Mutating a nanobody against L-rhamnose mutarotase

Our target is L-rhamnose mutarotase from Paenibacillaceae: MEKRAFTINIKAGAEAEYKRRHEAVWPRVREALRRHGVRSYSIFMQGTTLFAYMEMEGDFEESFRQLHQDPASVEWRDYMSDLIIRDENMGFHFLECVFRLDGFEPHREGASVRHEASR

Our starting nanobody, numbered sequentially along its chain: QVQLQESGGGLVQAGGSLRLSCAASGGTPRIFAMGWFRQAPGKEREFVAASLWSPLFIYYADSVRGRFTISRDNAKNTVYLEMNSLKPEDTAVYYCAASTDVHADVFRPEGYEFWGQGTQVTVSS

This is the structural model for those sequences.
């Protein structure tokens, strides 16, 4: 499972319309997400900055590439293009992951601590 | 002024492979999109493939998907087209194209500001 976060910026004043359009994401777009390996996708808004988090099966670069060349994705991006501030990366700015904690059992009190010389 | 130079065309038997290259020169703003179009005699110029600045955004025409691979070296301002499993129907002049407009429609020739001279690809039966 590949996990990635990125930001997108929208034009000033586009906040409400961005939210409105995402209330009814087209069925074709939701199916394209599923077909190309997206398993979780959340978009958060602060002002005109969107923070997106995506979980994707398979190789992320290849799956993301295939998702975004899907006709449904192309149509959705064109539909959304009046709100999005684009640049040479289509407005996608991937974020560095600096901490991750996934599905672990709590460390039991008194359990041995592994010593790591390589640290 | 951006100048585009294609290379790598030629004659190949059906089922064969070719690799096209296109280098951009001329002291340019950052090139957003680089792509390949082709034109067979008596036909309109048609989209083949495009790569945006980010390698996460690559597009193919349905007729070449799975057989052709586009790649890009941004440091060299060069785009490549690996063409495998070639068919006689792929016979055409292949044109390299480039755009600096992040809003360009990369599927249409009108989205591209700069064009190469073209390189002939001929696939024999």
């Amino acid at each position: 499972m590949e996990k990635r976060a990125f930001t997108i910026n929208i034009k000033a004043g586009a906040e409400a319309e961005y939210k409105r359009r995402h209330e009814a994401v087209w069925p074709r777009v939701r199916e394209a997400l599923r077909r190309h390996g997206v398993r979780s996708y959340s978009i958060f808004m602060q002002g005109t900055t969107l923070f997106a988090y995506m979980e994707m099966e398979g190789d992320f670069e290849e799956s993301f590439r295939q998702l975004h060349q899907d006709p449904a994705s192309v149509e959705w991006r064109d539909y959304m293009s009046d709100l999005i501030i684009r640049d040479e990366n289509m407005g996608f700015h991937f974020l560095e992951c600096v901490f991750r904690l996934d599905g672990f059992e709590p460390h039991r009190e008194g359990a041995s601590v592994r010593h790591e010389a390589s640290r | 002024q951006v100048q585009l130079q294609e290379s790598g065309g030629g004659l190949v038997q059906a089922g064969g492979s070719l690799r096209l290259s296109c280098a951009a020169s001329g002291g340019t703003p950052r090139i957003f999109a680089m792509g390949w179009f082709r034109q067979a005699p008596g036909k309109e110029r048609e989209f083949v493939a495009a790569s945006l600045w980010s390698p996460l955004f690559i597009y193919y025409a349905d007729s070449v998907r799975g057989r052709f691979t586009i790649s890009r070296d941004n440091a060299k301002n060069t785009v490549y087209l690996e063409m495998n499993s070639l068919k006689p129907e792929d016979t055409a002049v292949y044109y390299c194209a480039a755009s600096t407009d992040v809003h360009a429609d990369v599927f249409r020739p009108e989205g591209y500001e700069f064009w190469g001279q073209g390189t002939q690809v001929t696939v024999s039966s």

Every structure and outcome here is a computed prediction, and none has been tested experimentally.

1. The Leu52Ile/Trp53Tyr variant shows greatly reduced predicted binding. In the starting binder, these CDR2 residues lie against the target's Met90 and Glu88, respectively. The changes look conservative, yet the variant cannot be placed reliably, so we have no new contacts to explain the loss. We keep the starting design.

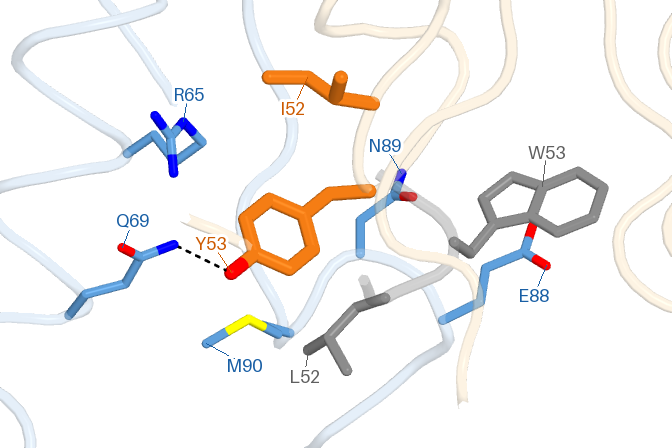
Leu52Ile/Trp53Tyr near target Glu88 and Met90, with old side chains in gray, new ones in orange and target residues in blue. Each close-up shows one of several predicted models, with close polar atoms joined by dashes; the discussion ignores those that don't recur across predictions.

2. Next we evaluate Phe32Tyr/Val102Pro, which badly hurts predicted binding. Phe32, in CDR1, rests on the target's Glu88 and Met90, and Val102, in CDR3, on its Arg86 and Asp87. No dependable complex emerges. Proline may distort CDR3, but we cannot separate that from the added hydroxyl.

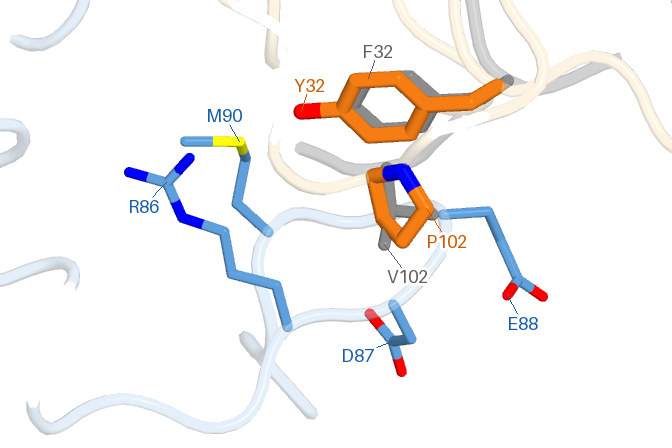
Phe32Tyr/Val102Pro with target Arg86, Asp87, Glu88 and Met90.

3. With Leu56Gly/Val102Gln, predicted affinity worsens sharply. Leu56, in CDR2, covers the target's Glu61, Phe64 and Phe94. Glycine removes that hydrophobic cover, while glutamine makes position 102 polar. Either could matter, and the binding mode is now uncertain.

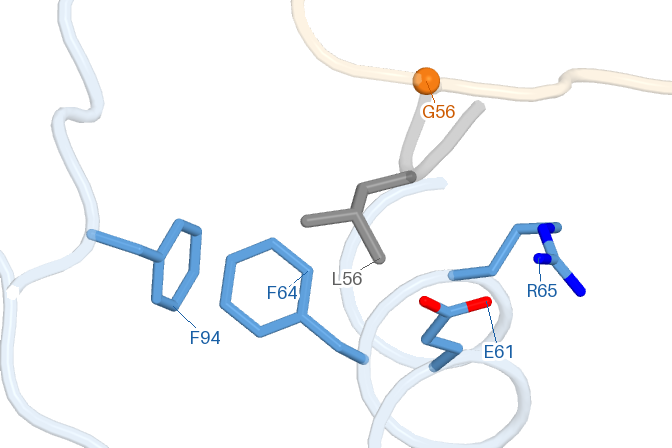
Leu56Gly with target Glu61, Phe64, Arg65 and Phe94.

4. Phe32Tyr/Phe107Ser yields a far looser predicted binder. Phe107, in CDR3, leans on Val74 in a target helix, and serine offers little nonpolar surface in its place. Again no reliable complex forms. Phe32Tyr has now appeared in two losing variants, though never alone.

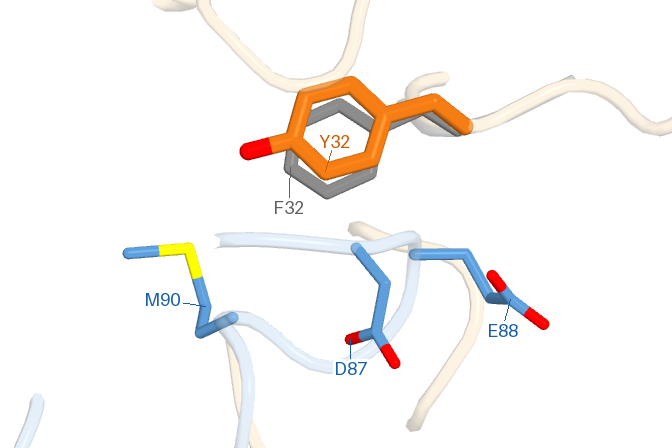
Phe32Tyr with target Asp87, Glu88 and Met90.

5. For Phe32Trp/Val102Leu, the verdict is a predicted loss. Trp32 still reaches the target's Glu88 and Met90, and Leu102 touches Asp87 and hydrogen-bonds through its backbone to Arg86. However, the binder's Arg30 stops packing against Glu88, so the larger residues may be displacing a neighbor. The starting design remains the best so far.

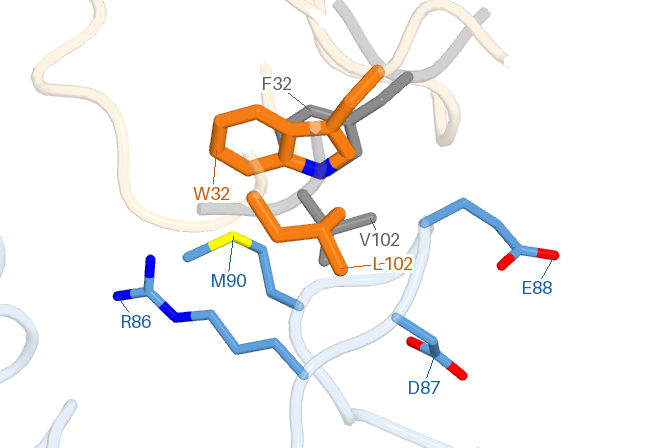
Phe32Trp/Val102Leu with target Arg86, Asp87, Glu88 and Met90.

6. Following Ser54Val/Pro55Val, predicted binding is much reduced. In CDR2, Ser54 sits against the target's Asn89, and the Pro55 backbone hydrogen-bonds to target Arg65. The variant finds no convincing placement, perhaps because this turn needs a small residue, a rigid proline or both.

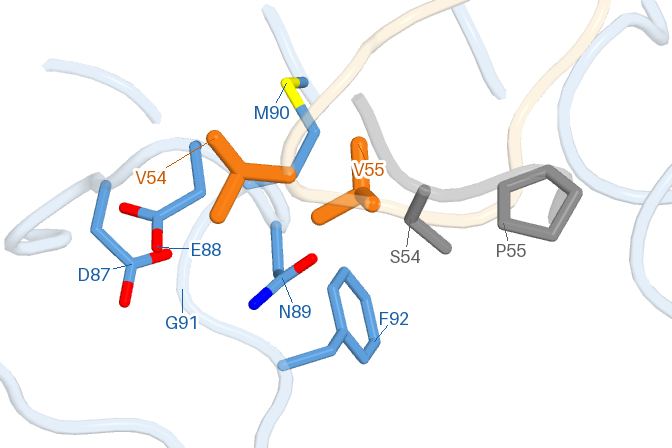
Ser54Val/Pro55Val with target Asn89, Met90 and Phe92.

7. The Ser54Tyr/Val102Ile variant shows far weaker predicted binding. Both mutations add bulk where the binder meets the target loop from Arg86 to Asn89. Crowding is plausible, but without a trustworthy structure it remains an inference.

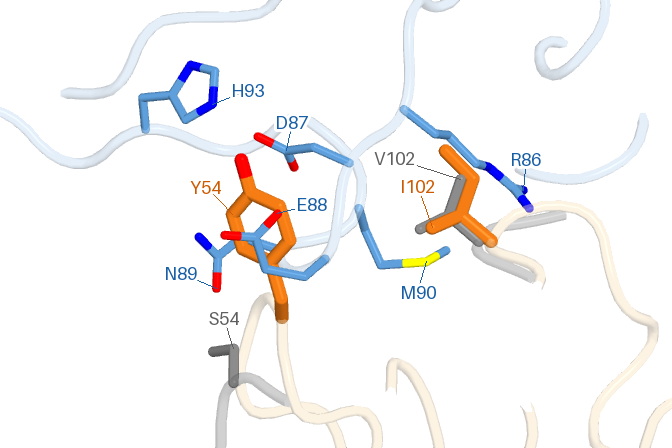
Ser54Tyr/Val102Ile with target Arg86, Asp87, Glu88 and Asn89.

8. We then evaluate Leu56Phe/His103Tyr, which helps predicted binding. Phe56 keeps leucine's partners on the target, Glu61, Phe64 and Phe94, now offering a ring to their aromatic patch. In CDR3, His103 only rested on target Arg86, whereas the longer tyrosine also hydrogen-bonds to the backbone of Ile84 and Arg86. The binder's Phe57 loses touch with Phe64. Either mutation may supply the gain, and we carry both forward.

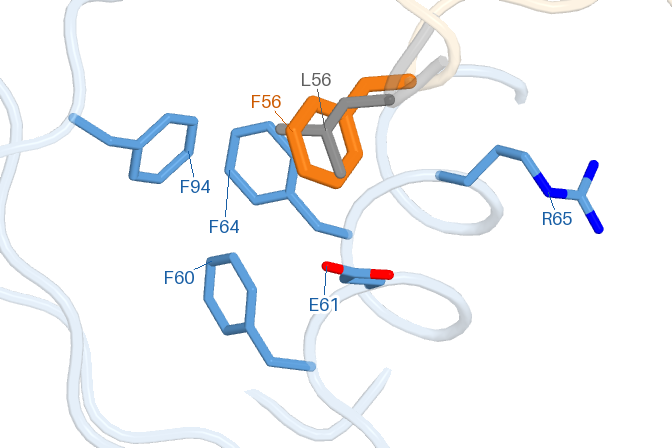
Leu56Phe with target Glu61, Phe64, Arg65 and Phe94.

9. With Ser54Leu/Val102Ala, predicted affinity falls steeply. Leucine adds bulk beside the target's Asn89, and alanine trims the side chain lying on Arg86 and Asp87. We get no credible complex, as with each earlier replacement of Ser54, so neither mutation is kept.

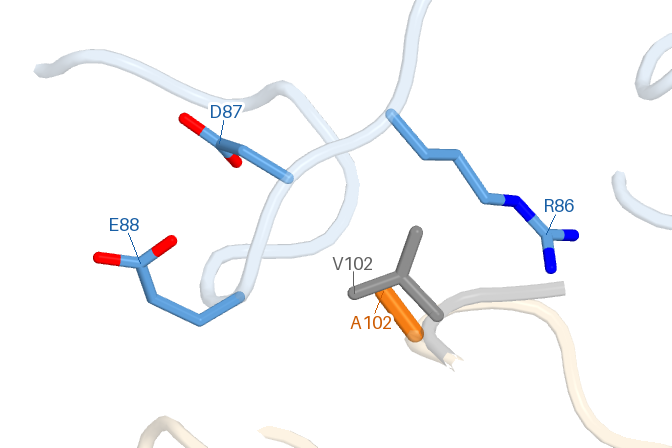
Val102Ala with target Arg86, Asp87 and Glu88.

10. Ile58Phe/Tyr59Trp/Asp105Asn yields a far tighter predicted binder. In CDR2, Phe58 stays against target Arg65, though the backbone hydrogen bond to Gln69 goes. Tyr59 touched the target's Gln69 and hydrogen-bonded to Arg77. Trp59 instead spans Arg65, Gln69 and Met90 and hydrogen-bonds to the Arg65 backbone. In CDR3, Asn105 just grazes target Val74, where aspartate made no lasting contact.

The binder's Ser54 and Phe56 gain hydrogen bonds, and Phe57 trades target His68 for Phe64, while CDR1 loses some packing. The broad indole, bridging a target helix and loop, is a likely contributor, but it is not isolated. All three mutations enter the best design so far.

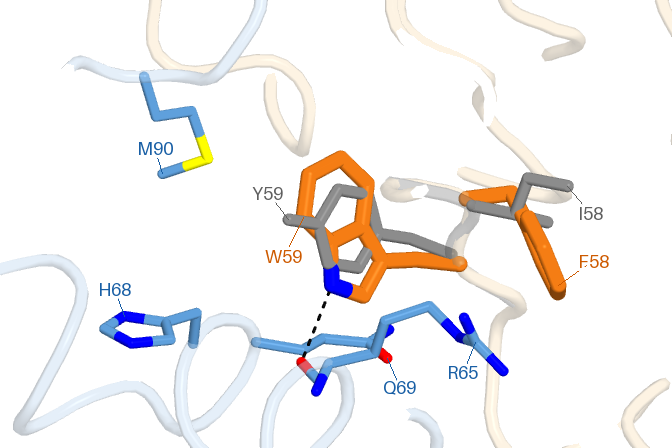
Ile58Phe/Tyr59Trp with target Arg65, His68, Gln69 and Met90.

11. For Phe58Ile/Trp59Tyr/Tyr103His, the verdict is a large predicted loss. These reversions leave Ile58 only brushing target Arg65. Tyr59 settles on His68 and Gln69, hydrogen-bonding to the histidine but missing Arg65 and Met90. His103 keeps target Arg86 but gives up Ser81 and the backbone hydrogen bonds. The larger aromatics evidently matter as a group, and we retain them.

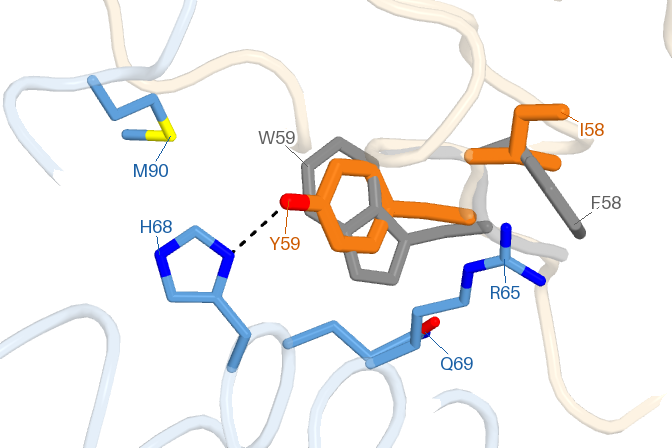
Phe58Ile/Trp59Tyr with target Arg65, His68, Gln69 and Met90.

12. Following Leu52Ile/Phe57Ile, predicted binding drops heavily. Leu52 touches the target's Met90, and Phe57 nestles among Phe64, Asn89, Met90 and Phe92. The variant has no well-defined position. A branched isoleucine probably fills that site less well than a ring, although Leu52Ile also featured in our first loss.

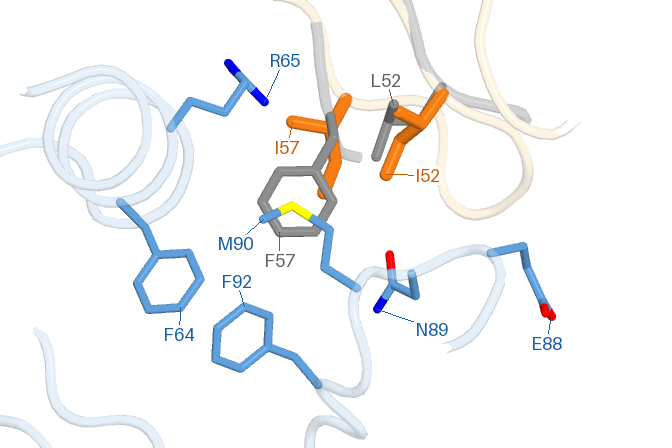
Leu52Ile/Phe57Ile with target Phe64, Asn89, Met90 and Phe92.

13. The Phe56Arg/Tyr103Trp variant shows markedly reduced predicted binding. Arg56 forms a salt bridge with target Glu61 and still touches Phe94, but leaves Phe64. Trp103 lies on the target's Ser81, Ile84 and Arg86 without tyrosine's hydrogen bonds. The new charge pair apparently cannot repay these losses.

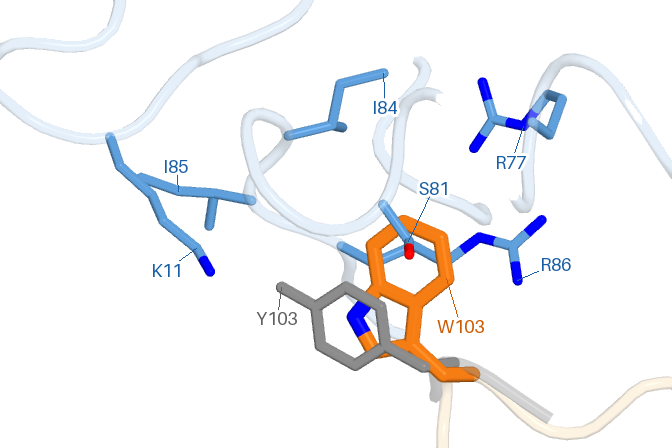
Tyr103Trp with target Ser81, Ile84 and Arg86.

14. We evaluate Phe32Thr/Phe107Tyr, which strongly hurts predicted binding. Threonine removes the ring beside target Glu88, and tyrosine adds a hydroxyl to the ring against Gln69 and Val74. The complex is too uncertain to show which matters, and both phenylalanines stay.

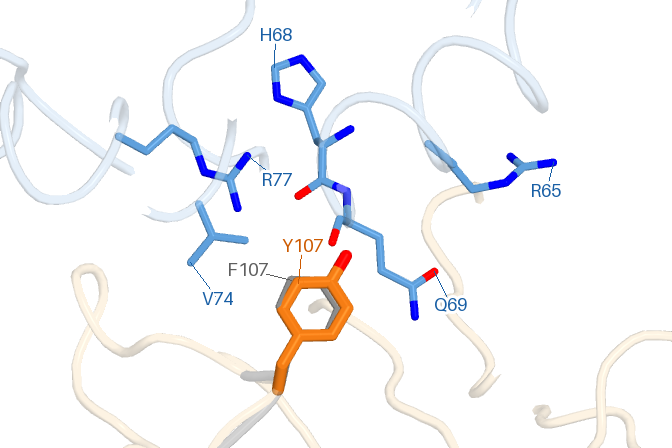
Phe107Tyr with target His68, Gln69 and Val74.

15. With Trp53Arg/Phe57Trp, predicted affinity improves. Trp53 simply lay against target Glu88, while Arg53 keeps that contact and adds a salt bridge. Trp57 retains the target's Phe64, Asn89, Met90 and Phe92, extends to Arg65 and His68, and hydrogen-bonds to the Asn89 backbone. The binder's Arg30 packs against Glu88 again and Phe56 against target Arg65, though Ser54 loses some contact with Asn89. Charge pairing and fuller packing may both help. This becomes the best design so far.

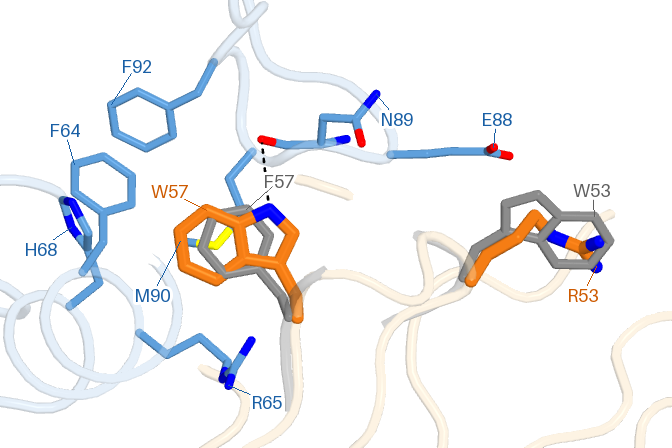
Trp53Arg/Phe57Trp with target Phe64, His68, Glu88, Asn89, Met90 and Phe92.

16. Trp57Phe/Trp59Tyr yields a much looser predicted binder. Phe57 loses the target's Phe64 and Arg65 and the hydrogen bond to Asn89. Tyr59 touches target Arg65, His68 and Gln69, but loses Met90 and the bond to the Arg65 backbone. Neither ring has an indole NH, which suggests that the tryptophans contribute hydrogen bonding as well as size. We keep both.

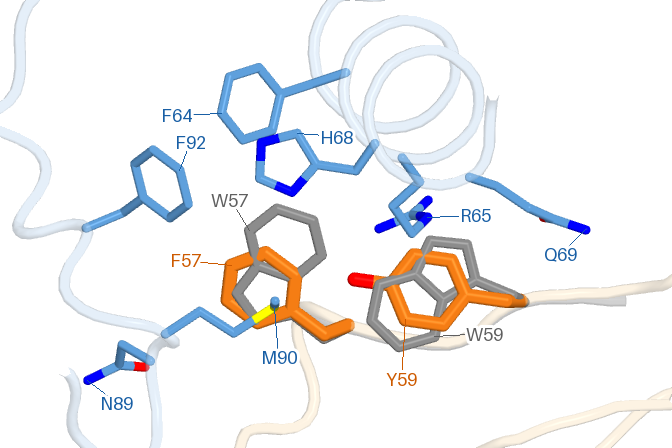
Trp57Phe/Trp59Tyr with target Phe64, Arg65, His68, Asn89 and Met90.

17. For Phe56Ala/Phe58Leu, the verdict is a predicted loss. Ala56 preserves the backbone hydrogen bond to target Arg65 but no longer covers Glu61, Phe64 or Phe94. Leu58 scarcely reaches that arginine, suggesting that a flat ring suits it better. The phenylalanines remain.

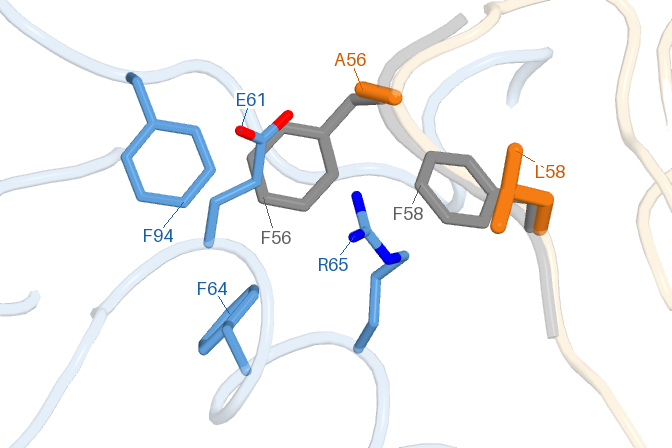
Phe56Ala/Phe58Leu with target Glu61, Phe64, Arg65 and Phe94.

18. Following Phe32Met/Trp57Asp, predicted binding is severely reduced. Methionine replaces the ring at target Glu88, and aspartate brings a short, charged side chain to the site lined by Phe64, Met90 and Phe92. Burying that charge is probably costly, but there is no reliable structure to check.

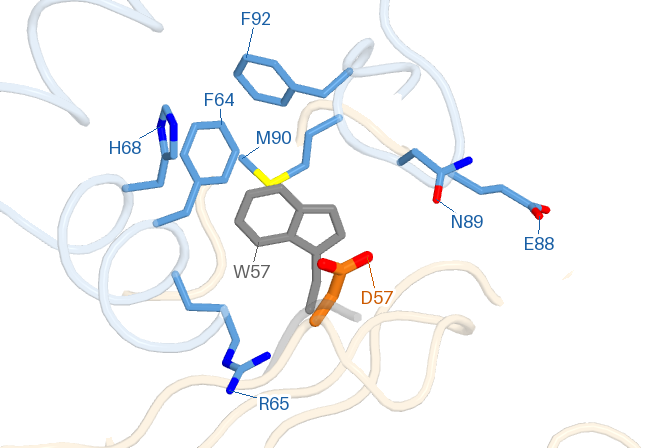
Trp57Asp with target Phe64, Arg65, His68, Met90 and Phe92.

Our best design overall is variant 15, which carries Trp53Arg/Leu56Phe/Phe57Trp/Ile58Phe/Tyr59Trp/His103Tyr/Asp105Asn. It is predicted to bind far better than the starting nanobody, through a confidently modelled interface.

Its sequence is: QVQLQESGGGLVQAGGSLRLSCAASGGTPRIFAMGWFRQAPGKEREFVAASLRSPFWFWYADSVRGRFTISRDNAKNTVYLEMNSLKPEDTAVYYCAASTDVYANVFRPEGYEFWGQGTQVTVSS

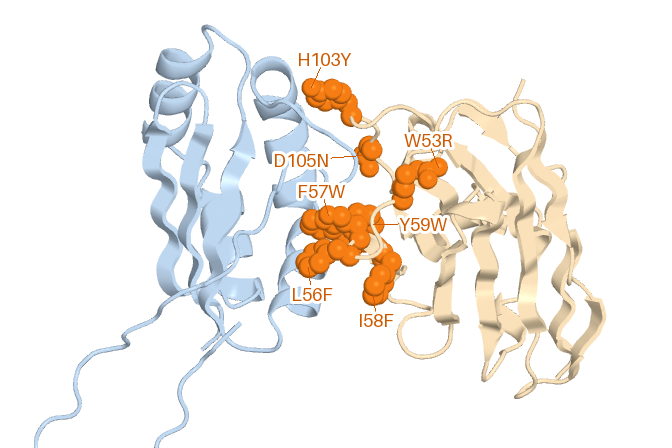
The final complex, with the target in pale blue, the binder in pale orange and side chains that differ from the start as orange spheres.

So what does this target want? The predictions favor an aromatic run in the binder's CDR2. Phe56 covers the target's Phe64 and Phe94, and Phe58 lies against its Arg65. Trp57 and Trp59 bridge the target's helix and Met90 loop, each hydrogen-bonding to its backbone.

Around that core, they favor positive charge from the binder's Arg30 and Arg53 beside target Glu88, and a tyrosine at 103 that reaches the backbone of target Ile84 and Arg86. The case for the binder's Asn105 is unclear.

They disfavor smaller or charged residues in the aromatic run, even when a salt bridge forms, and bulk in place of the binder's Ser54. They also favor leaving its Phe32, Leu52, Pro55, Val102 and Phe107 alone. Because mutations always came in groups, these preferences are firmer for combinations than for any single residue.